# Designing an antibody Fv against a PemK/MazF family toxin

The starting design is an antibody Fv whose heavy chain (HC) and light chain (LC) meet a type II toxin-antitoxin system PemK/MazF family toxin from the Patescibacteria group. All structures and outcomes here come from computation, and none from experiment.

Target sequence: MKTAQEIGQLFVNWTKKKLRHHLKEDIILKNEIAELFYREGQIWWTALGKNIGFEMDGKKEEFHRPVLILKKYNEHMCFVLPLTTQVKDQKVWYQVGVSGSDKKRAVNITQGRAISTRRLLRKDSVVEQEELQNVKDAFVKQFI

Starting design: VH: EVQLVESGGGLVQPGGSLRLSCAASGYTLSDADINWVRQAPGKGLEWMGWIFTYSGFTIYADSVKGRFTFSLDTSKSTAYLQMNSLRAEDTAVYYCARSLRGNLFDYWGQGTLVTVSS VL: DIQMTQSPSSLSASVGDRVTITCKASQNIYDELAWYQQKPGKAPKALIYSAKNLLSGVPYRFSGSGSGTDFTLTISSLQPEDFATYYCQQLLSSPDTFGQGTKVEIK

Folding the sequences together gives this model.
């Protein structure tokens, strides 16, 4: 169990990394490959950060966690659902199949979050279209 | 000019270990991911995994998971591949390749040969 | 894992020929496909990203087409420097698998 001082240090560490992400230029715009950046249904490694209480955190010193892109608003903002490898409560966790894998991933349909695309780090995988629709339906049902 | 240079290849016995280096120049190492790709003699390309150079986070292909480790020394602009428990089937030319968010491997090193034999 | 199958495995052609290489994905990869050229003893060189987009400095005789599962690399008029092995790669989902390669040889 972490002490309050250790937890405080995690917030300080995240604040330093958060500033770097905030100041980061859109790397796609500076490269030869300046095409499509991201789309709905993709799973992306993201800088989710250190958050409060039972809100899902990014893992380890890097504060990274995969998220499912549930909605693309534009090149700057999207709505995401965080993923985990450990599932304990079926009501908040929805299992999805991922293209190219026989392993299912757990998506937290209660912790949806709008984020800046500057938090997106690298494409990981994609959820099949039918599975994506199932997640959307589950999210809407839980949200309302 | 973006350049990647692998080194550290050589002959090693089965069960042995070897560390490869990938020295990057012409860009800041933390701005792009490093992928490791190998090519057995006369064979095609096999993706082995990648390291997120900003954080050191790693993803490995199943064929090397548990035996190979990727790491970084950002002060030297160098990525490392530690290979343990080497087998004859690990004989290959090993490449490091840069990618930008996983969209293309745009720059490759010249490769370094690892030969695993008795 | 997503398998990438190239056809043909090898071909023989003359300078000036139109060459077509195909790549088939085991599942829908949208346009998340790259093409690479590799000459003997050399590292691969990127030619095309996102199925259709030529990299800067790649001759216009190279073109890519396709989406979904079926993709094509075309060399409209083969030149002596184009004799090489060509690989496709899917970049939709890890592992970032390559096709087995297509060797283009002098006839």
């Amino acid at each position: 169990m972490k002490t309050a001082q250790e937890i405080g240090q995690l917030f300080v560490n995240w604040t330093k990394k958060k500033l770097r992400h905030h100041l980061k230029e859109d790397i796609i715009l500076k490269n030869e490959i300046a095409e499509l950046f991201y789309r709905e249904g993709q799973i992306w490694w993201t800088a989710l950060g250190k958050n409060i209480g039972f809100e899902m955190d990014g893992k380890k010193e890097e504060f990274h966690r995969p998220v499912l892109i549930l909605k693309k608003y534009n090149e700057h903002m999207c709505f995401v659902l965080p993923l985990t490898t450990q599932v304990k409560d079926q009501k908040v966790w929805y299992q999805v199949g991922v293209s190219g894998s026989d392993k299912k991933r757990a998506v937290n349909i209660t912790q949806g979050r709008a984020i800046s695309t500057r938090r997106l780090l690298r494409k990981d995988s994609v959820v099949e279209q039918e599975e994506l629709q199932n997640v959307k339906d589950a999210f809407v049902k839980q949200f309302i | 000019e973006v350049q990647l240079v692998e080194s550290g290849g050589g002959l090693v016995q089965p069960g042995g270990s070897l560390r490869l280096s990938c020295a990057a120049s012409g860009y800041t190492l933390s701005d792009a991911d490093i992928n490791w790709v190998r090519q057995a003699p006369g064979k095609g390309l096999e993706w082995m995994g990648w390291i997120f150079t900003y954080s050191g986070f790693t993803i490995y292909a199943d064929s090397v998971k548990g035996r190979f480790t990727f790491s970084l020394d950002t002060s030297k602009s160098t990525a490392y591949l530690q290979m343990n428990s080497l087998r004859a089937e690990d004989t290959a030319v090993y490449y490091c390749a840069r990618s930008l968010r996983g969209n293309l491997f745009d720059y490759w090193g010249q490769g370094t040969l690892v030969t695993v034999s008795s | 894992d997503i398998q990438m199958t190239q056809s043909p495995s090898s071909l023989s052609a003359s300078v000036g020929d139109r060459v077509t290489i195909t790549c088939k994905a085991s599942q829908n990869i949208y346009d998340e496909l790259a093409w690479y050229q590799q000459k003997p003893g050399k590292a691969p060189k990127a030619l095309i990203y996102s199925a259709k987009n030529l990299l800067s400095g790649v001759p216009y005789r190279f073109s890519g087409s396709g989406s979904g599962t079926d993709f094509t690399l075309t060399i409209s008029s083969l030149q002596p420097e184009d004799f090489a092995t060509y690989y496709c790669q899917q970049l939709l989902s890890s592992p970032d698998t390559f096709g087995q390669g297509t060797k283009v040889e002098i006839k």

Numbering runs sequentially along each chain, not by an antibody scheme. Binder residues carry HC or LC, and unmarked residues belong to the target.

The Fv sits over a strand running from Leu121 to Val126. HC Asp33 and LC Asp96 form salt bridges with Arg122, while LC Glu32 pairs with Lys123 and Arg39. Aromatic side chains of CDR-H2 lie against Arg20, His21, Trp45, His64, Leu121 and Arg122. This design is the first lead.

## 1. HC Gly102Glu, HC Asn103Asp, LC Leu92His

HC Gly102 and HC Asn103 in CDR-H3 graze Lys123, and LC Leu92 rests on Val126. The variant ranks lower. It has no reliable pose, so contacts cannot explain why.

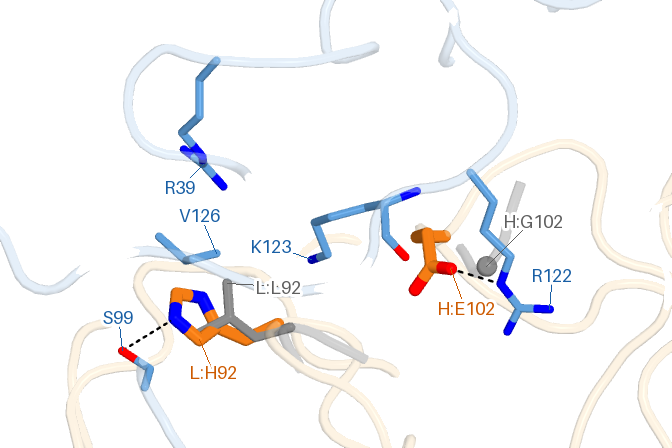
LC Leu92His and HC Gly102Glu near Arg122, Lys123 and Val126, with old side chains gray, new ones orange and target residues blue. The close-ups each come from a single predicted structure, whose polar contacts are dashed; the discussion ignores those that don't recur across predictions.

## 2. HC Asp31Leu, HC Phe52Tyr, LC Ser94Thr

HC Asp31 only brushes Ile27, HC Phe52 lies against His64 and Leu121, and LC Ser94 shares a backbone hydrogen bond with Asp124. Predicted affinity is higher, and this variant becomes the current lead.

HC Leu31 packs against Glu25, HC Tyr52 keeps Leu121, and LC Thr94 makes only light contact. Removing an acid beside Glu25 may help, though no replacement is tested alone.

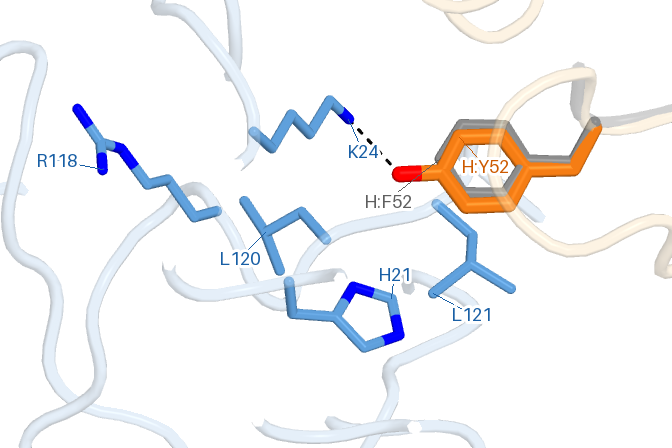
HC Phe52Tyr near His21 and Leu121, with the old binder laid onto the new pose.

## 3. LC Asp31Asn, LC Ser56Arg, LC Asp96Phe

LC Asp31 forms a salt bridge with Arg39, LC Asp96 forms one with Arg122, and LC Ser56 skims Glu32. By the model, this variant is far less likely to bind. No dependable pose emerges, but removing two acids that face arginines is a plausible cause.

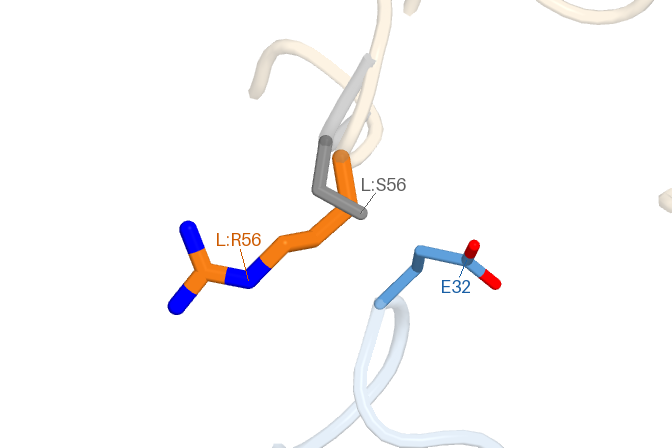
LC Ser56Arg near Glu32, laid onto the earlier pose.

## 4. HC Tyr52Leu, LC Ser56Asn, LC Ser93Asp

HC Tyr52 covers Leu121, LC Ser56 is at the fringe near Glu32, and LC Ser93 sits against Ser125. The result is inferior to the current lead by the score.

All three keep their partners, HC Leu52 adds Arg122, and HC Asp33 and HC Asn35 regain bonds to Arg122. Elsewhere HC Tyr107 leaves Lys30. These contacts do not clearly account for the drop.

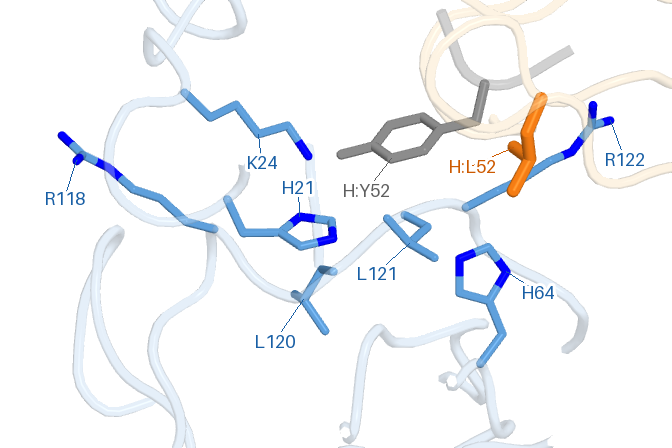
HC Tyr52Leu beside Leu121 and Arg122.

## 5. HC Tyr54His, LC Asp31Glu, LC Leu55Trp

HC Tyr54 lies along Arg20 and Lys24, with a backbone hydrogen bond to Arg20. LC Asp31 pairs with Arg39, and LC Leu55 has no stable partner. Predicted affinity is much lower. The model cannot place the variant with confidence, leaving the cause open.

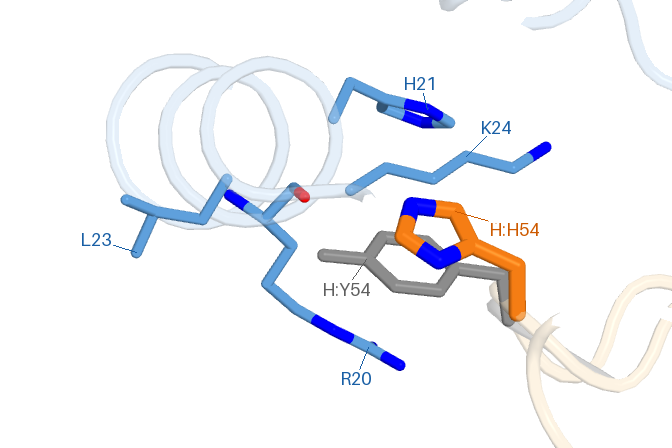
HC Tyr54His near Arg20 and Lys24, laid onto the earlier pose.

## 6. HC Trp50Asn, HC Ile59Gln, LC Ser56Arg

HC Trp50 presses on Leu121 and Arg122, HC Ile59 just reaches Trp45 and Arg122, and LC Ser56 skims Glu32. The variant ranks far lower and finds no settled pose.

A small amide probably cannot replace the broad tryptophan ring. However, LC Ser56Arg also appears in variant 3 and may contribute to both losses.

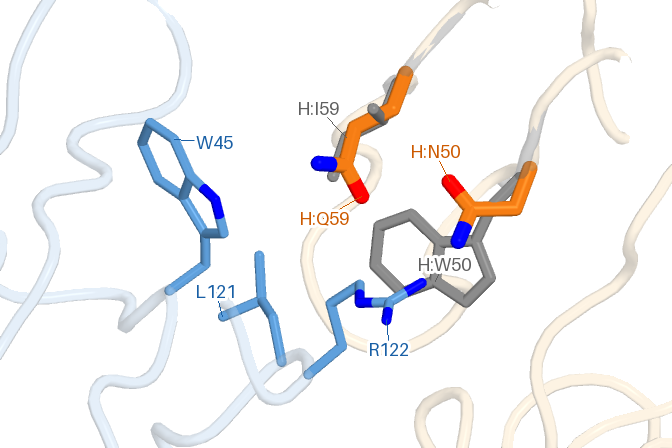
HC Ile59Gln and HC Trp50Asn near Trp45, Leu121 and Arg122, laid onto the earlier pose.

## 7. HC Thr58Ser, LC Glu32Asp, LC Leu91Asp

HC Thr58 makes no lasting contact. LC Glu32 bridges Arg39 and Lys123, and LC Leu91 hydrogen bonds to Lys123 through its backbone. This combination is superior by the score and takes over as the current lead.

LC Asp32 keeps both salt bridges, while LC Asp91 keeps the backbone bond and adds a salt bridge to Lys123. That new charge pair is a likely contributor, though HC Ile59 also settles against Trp45.

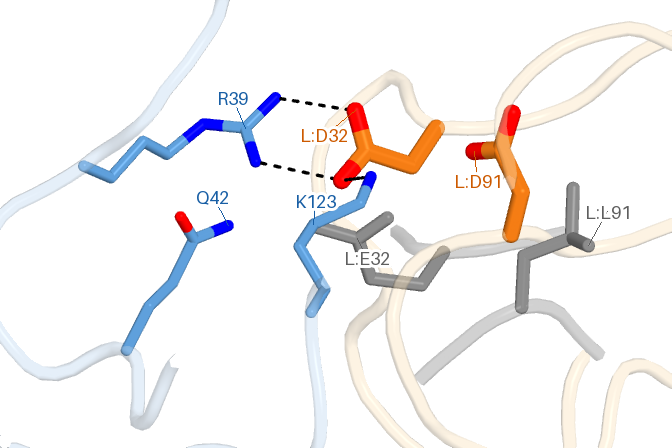
LC Glu32Asp and LC Leu91Asp with Arg39, Gln42 and Lys123.

## 8. HC Tyr54Gly, HC Leu100Val, LC Leu92Val

HC Tyr54 rests on Arg20, HC Leu100 brushes Leu29, and LC Leu92 packs against Val126. Predicted affinity is about unchanged, so the current lead stays.

HC Gly54 holds Arg20 by a backbone hydrogen bond, and HC Val100 meets Ile28. LC Val92 withdraws from Val126, which LC Tyr30 now covers. Gains and losses may cancel.

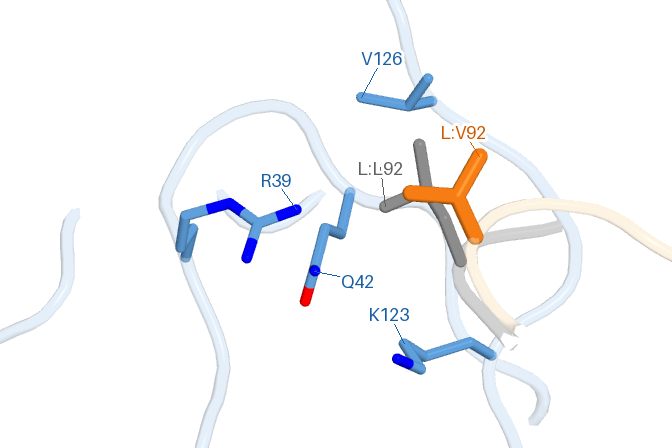
LC Leu92Val near Arg39, Gln42 and Val126.

## 9. HC Leu31Gln, HC Asp33Phe, LC Gln27Asn

In the current lead, HC Leu31 sits on Ile27, HC Asp33 has no steady partner, and LC Gln27 lies against Ser99. The model makes this variant much less likely to bind.

The pose shifts: HC Phe33 meets Leu121 and Arg122, HC Gln31 moves to Lys24, and HC Arg101 loses Leu36 and Leu121. The added ring may crowd an already occupied site.

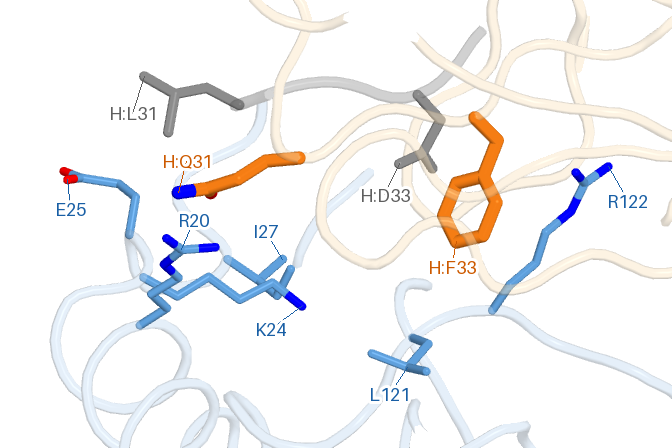
HC Leu31Gln and HC Asp33Phe with Lys24, Ile27, Leu121 and Arg122.

## 10. HC Tyr54Lys, HC Ser55Arg, LC Tyr49His

HC Tyr54 contacts Arg20, HC Ser55 contacts Glu62, and the framework residue LC Tyr49 grazes Ile33. The variant is far inferior by the score.

In an altered pose, HC Arg55 pairs with Glu61, LC His49 meets Phe37, and HC Lys54 has no stable partner. The new salt bridge apparently does not offset the rearrangement, which costs packing on Trp45 and Leu29.

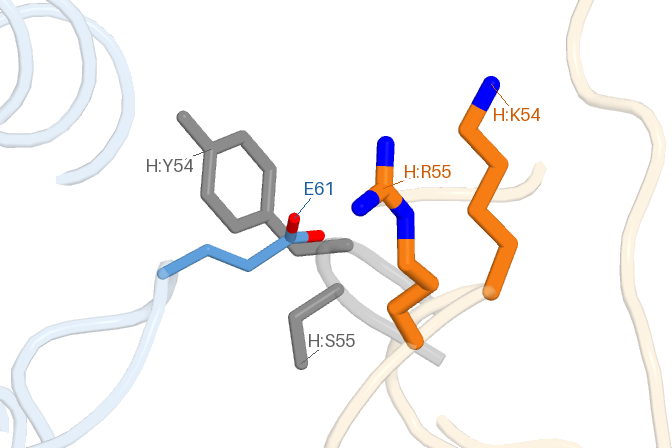
HC Tyr54Lys and HC Ser55Arg with Glu61, the old binder laid onto the new pose.

## 11. HC Leu31Tyr, HC Asn35Lys, HC Gly102Glu

HC Leu31 packs against Ile27, while HC Asn35 and HC Gly102 both lightly touch Arg122. Predicted affinity falls steeply, and no reliable pose is found.

A lysine near Arg122 could be repelled. HC Gly102Glu also accompanies the uncertain pose of variant 1, suggesting little room for a side chain there.

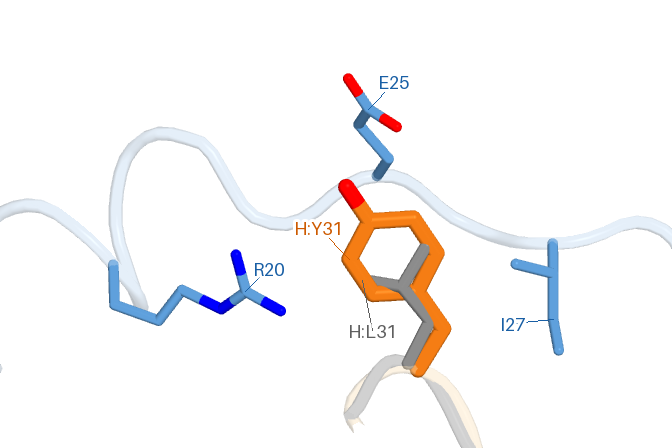
HC Leu31Tyr near Glu25 and Ile27, laid onto the earlier pose.

## 12. HC Tyr54Lys, HC Arg101Ile, LC Leu92Val

HC Tyr54 rests on Arg20 and LC Leu92 on Val126. HC Arg101 packs against Leu36 and Leu121, close to the like charge of Lys24. The variant ranks about level with the current lead, which is kept.

HC Lys54 lies against Lys24, LC Val92 keeps Val126, and HC Ile101 only brushes Ile33 and Phe37. Relief from repulsion may balance lost packing. HC Tyr54Lys alone seems unlikely to explain variant 10.

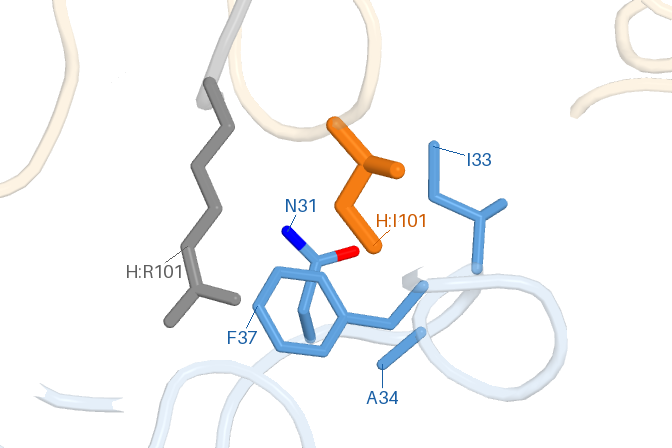
HC Arg101Ile near Ile33 and Phe37, with the old binder laid onto the new pose.

## 13. HC Leu31Met, HC Tyr54Trp, LC Asp32Asn

HC Leu31 touches Ile27, HC Tyr54 touches Arg20, and LC Asp32 bridges Arg39 and Lys123. This variant is less likely to bind, by the model.

Both HC replacements add contacts, with Glu25 and Lys24 respectively. LC Asn32, however, gives up both salt bridges with little in return, and LC Tyr30 leaves Arg39. The looser hold on Arg39 may explain the decline.

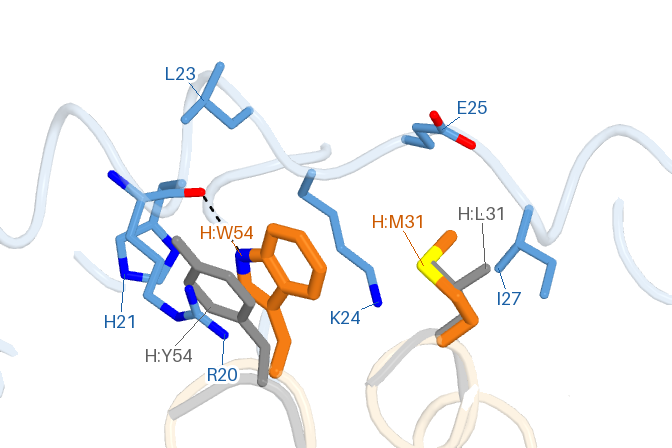
HC Tyr54Trp and HC Leu31Met with Arg20, Lys24, Glu25 and Ile27, the old binder laid onto the new pose.

## 14. LC Asp32Ile

LC Asp32, in CDR-L1, forms salt bridges with Arg39 and Lys123. With this single replacement predicted affinity is higher, and the variant becomes the current lead.

LC Ile32 packs against Arg39. Its salt bridges are gone, as is that of LC Asp31, but HC Gly102 gains a backbone hydrogen bond to Lys123 and HC Trp47 meets Arg122. Isoleucine probably covers the arginine's nonpolar stem as asparagine does not, while LC Asp91 still meets the charge of Lys123.

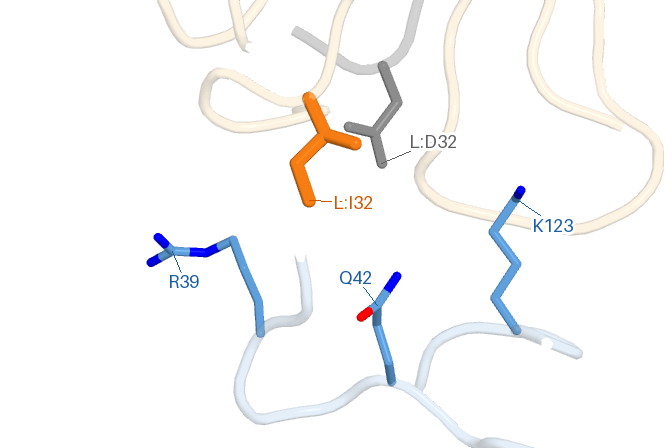
LC Asp32Ile with Arg39, Gln42 and Lys123.

## 15. HC Ser55Asn, HC Leu104His, LC Asp91Tyr

HC Ser55 sits against Glu62, HC Leu104 has no steady contact, and LC Asp91 pairs with Lys123. The variant ranks far below the current lead.

LC Tyr91 holds Lys123 only through its backbone, and HC Asn55 loosens from Glu62. The pose moves, separating HC Trp47 from Arg122 and HC Phe57 from His64. Losing the salt bridge is a likely factor, consistent with variant 7.

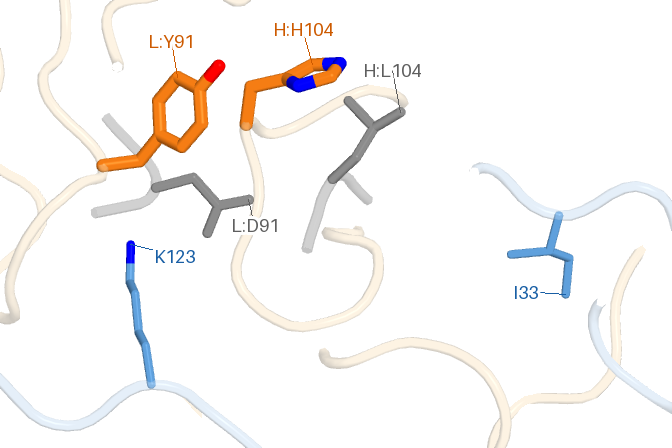
LC Asp91Tyr and HC Leu104His with Ile33 and Lys123.

## The final design and what the target favors

Variant 14 is the best overall and ranks far above the start, with a moderately confident predicted interface. It carries HC Asp31Leu, HC Phe52Tyr, HC Thr58Ser, LC Glu32Ile, LC Leu91Asp and LC Ser94Thr.

Final design: VH: EVQLVESGGGLVQPGGSLRLSCAASGYTLSLADINWVRQAPGKGLEWMGWIYTYSGFSIYADSVKGRFTFSLDTSKSTAYLQMNSLRAEDTAVYYCARSLRGNLFDYWGQGTLVTVSS VL: DIQMTQSPSSLSASVGDRVTITCKASQNIYDILAWYQQKPGKAPKALIYSAKNLLSGVPYRFSGSGSGTDFTLTISSLQPEDFATYYCQQDLSTPDTFGQGTKVEIK

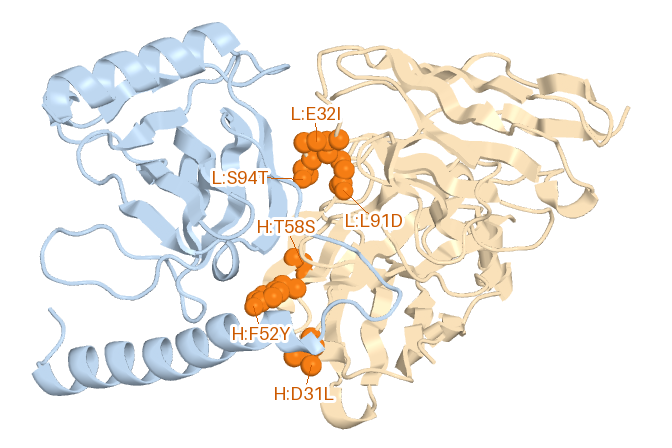
The final complex, with the target pale blue, the binder pale orange and side chains that differ from the start as orange spheres.

The predictions favor acids at LC 91 and LC 96 facing Lys123 and Arg122, and aromatic rings at HC 50, HC 52 and HC 57 over Leu121, Arg122, Trp45 and His64. They also favor nonpolar side chains at HC 31 against Ile27 and at LC 32 against Arg39, where isoleucine outranks aspartate. HC 54, HC 101 and LC 92 tolerate some change.

The predictions disfavor removing those acids, shrinking HC Trp50, placing bulk or positive charge at HC 33 or HC 35 near Arg122, enlarging HC Ser55 or HC Gly102, and putting arginine at LC 56. Apart from the preference at LC 32, these lessons are inferred from replacements made in groups.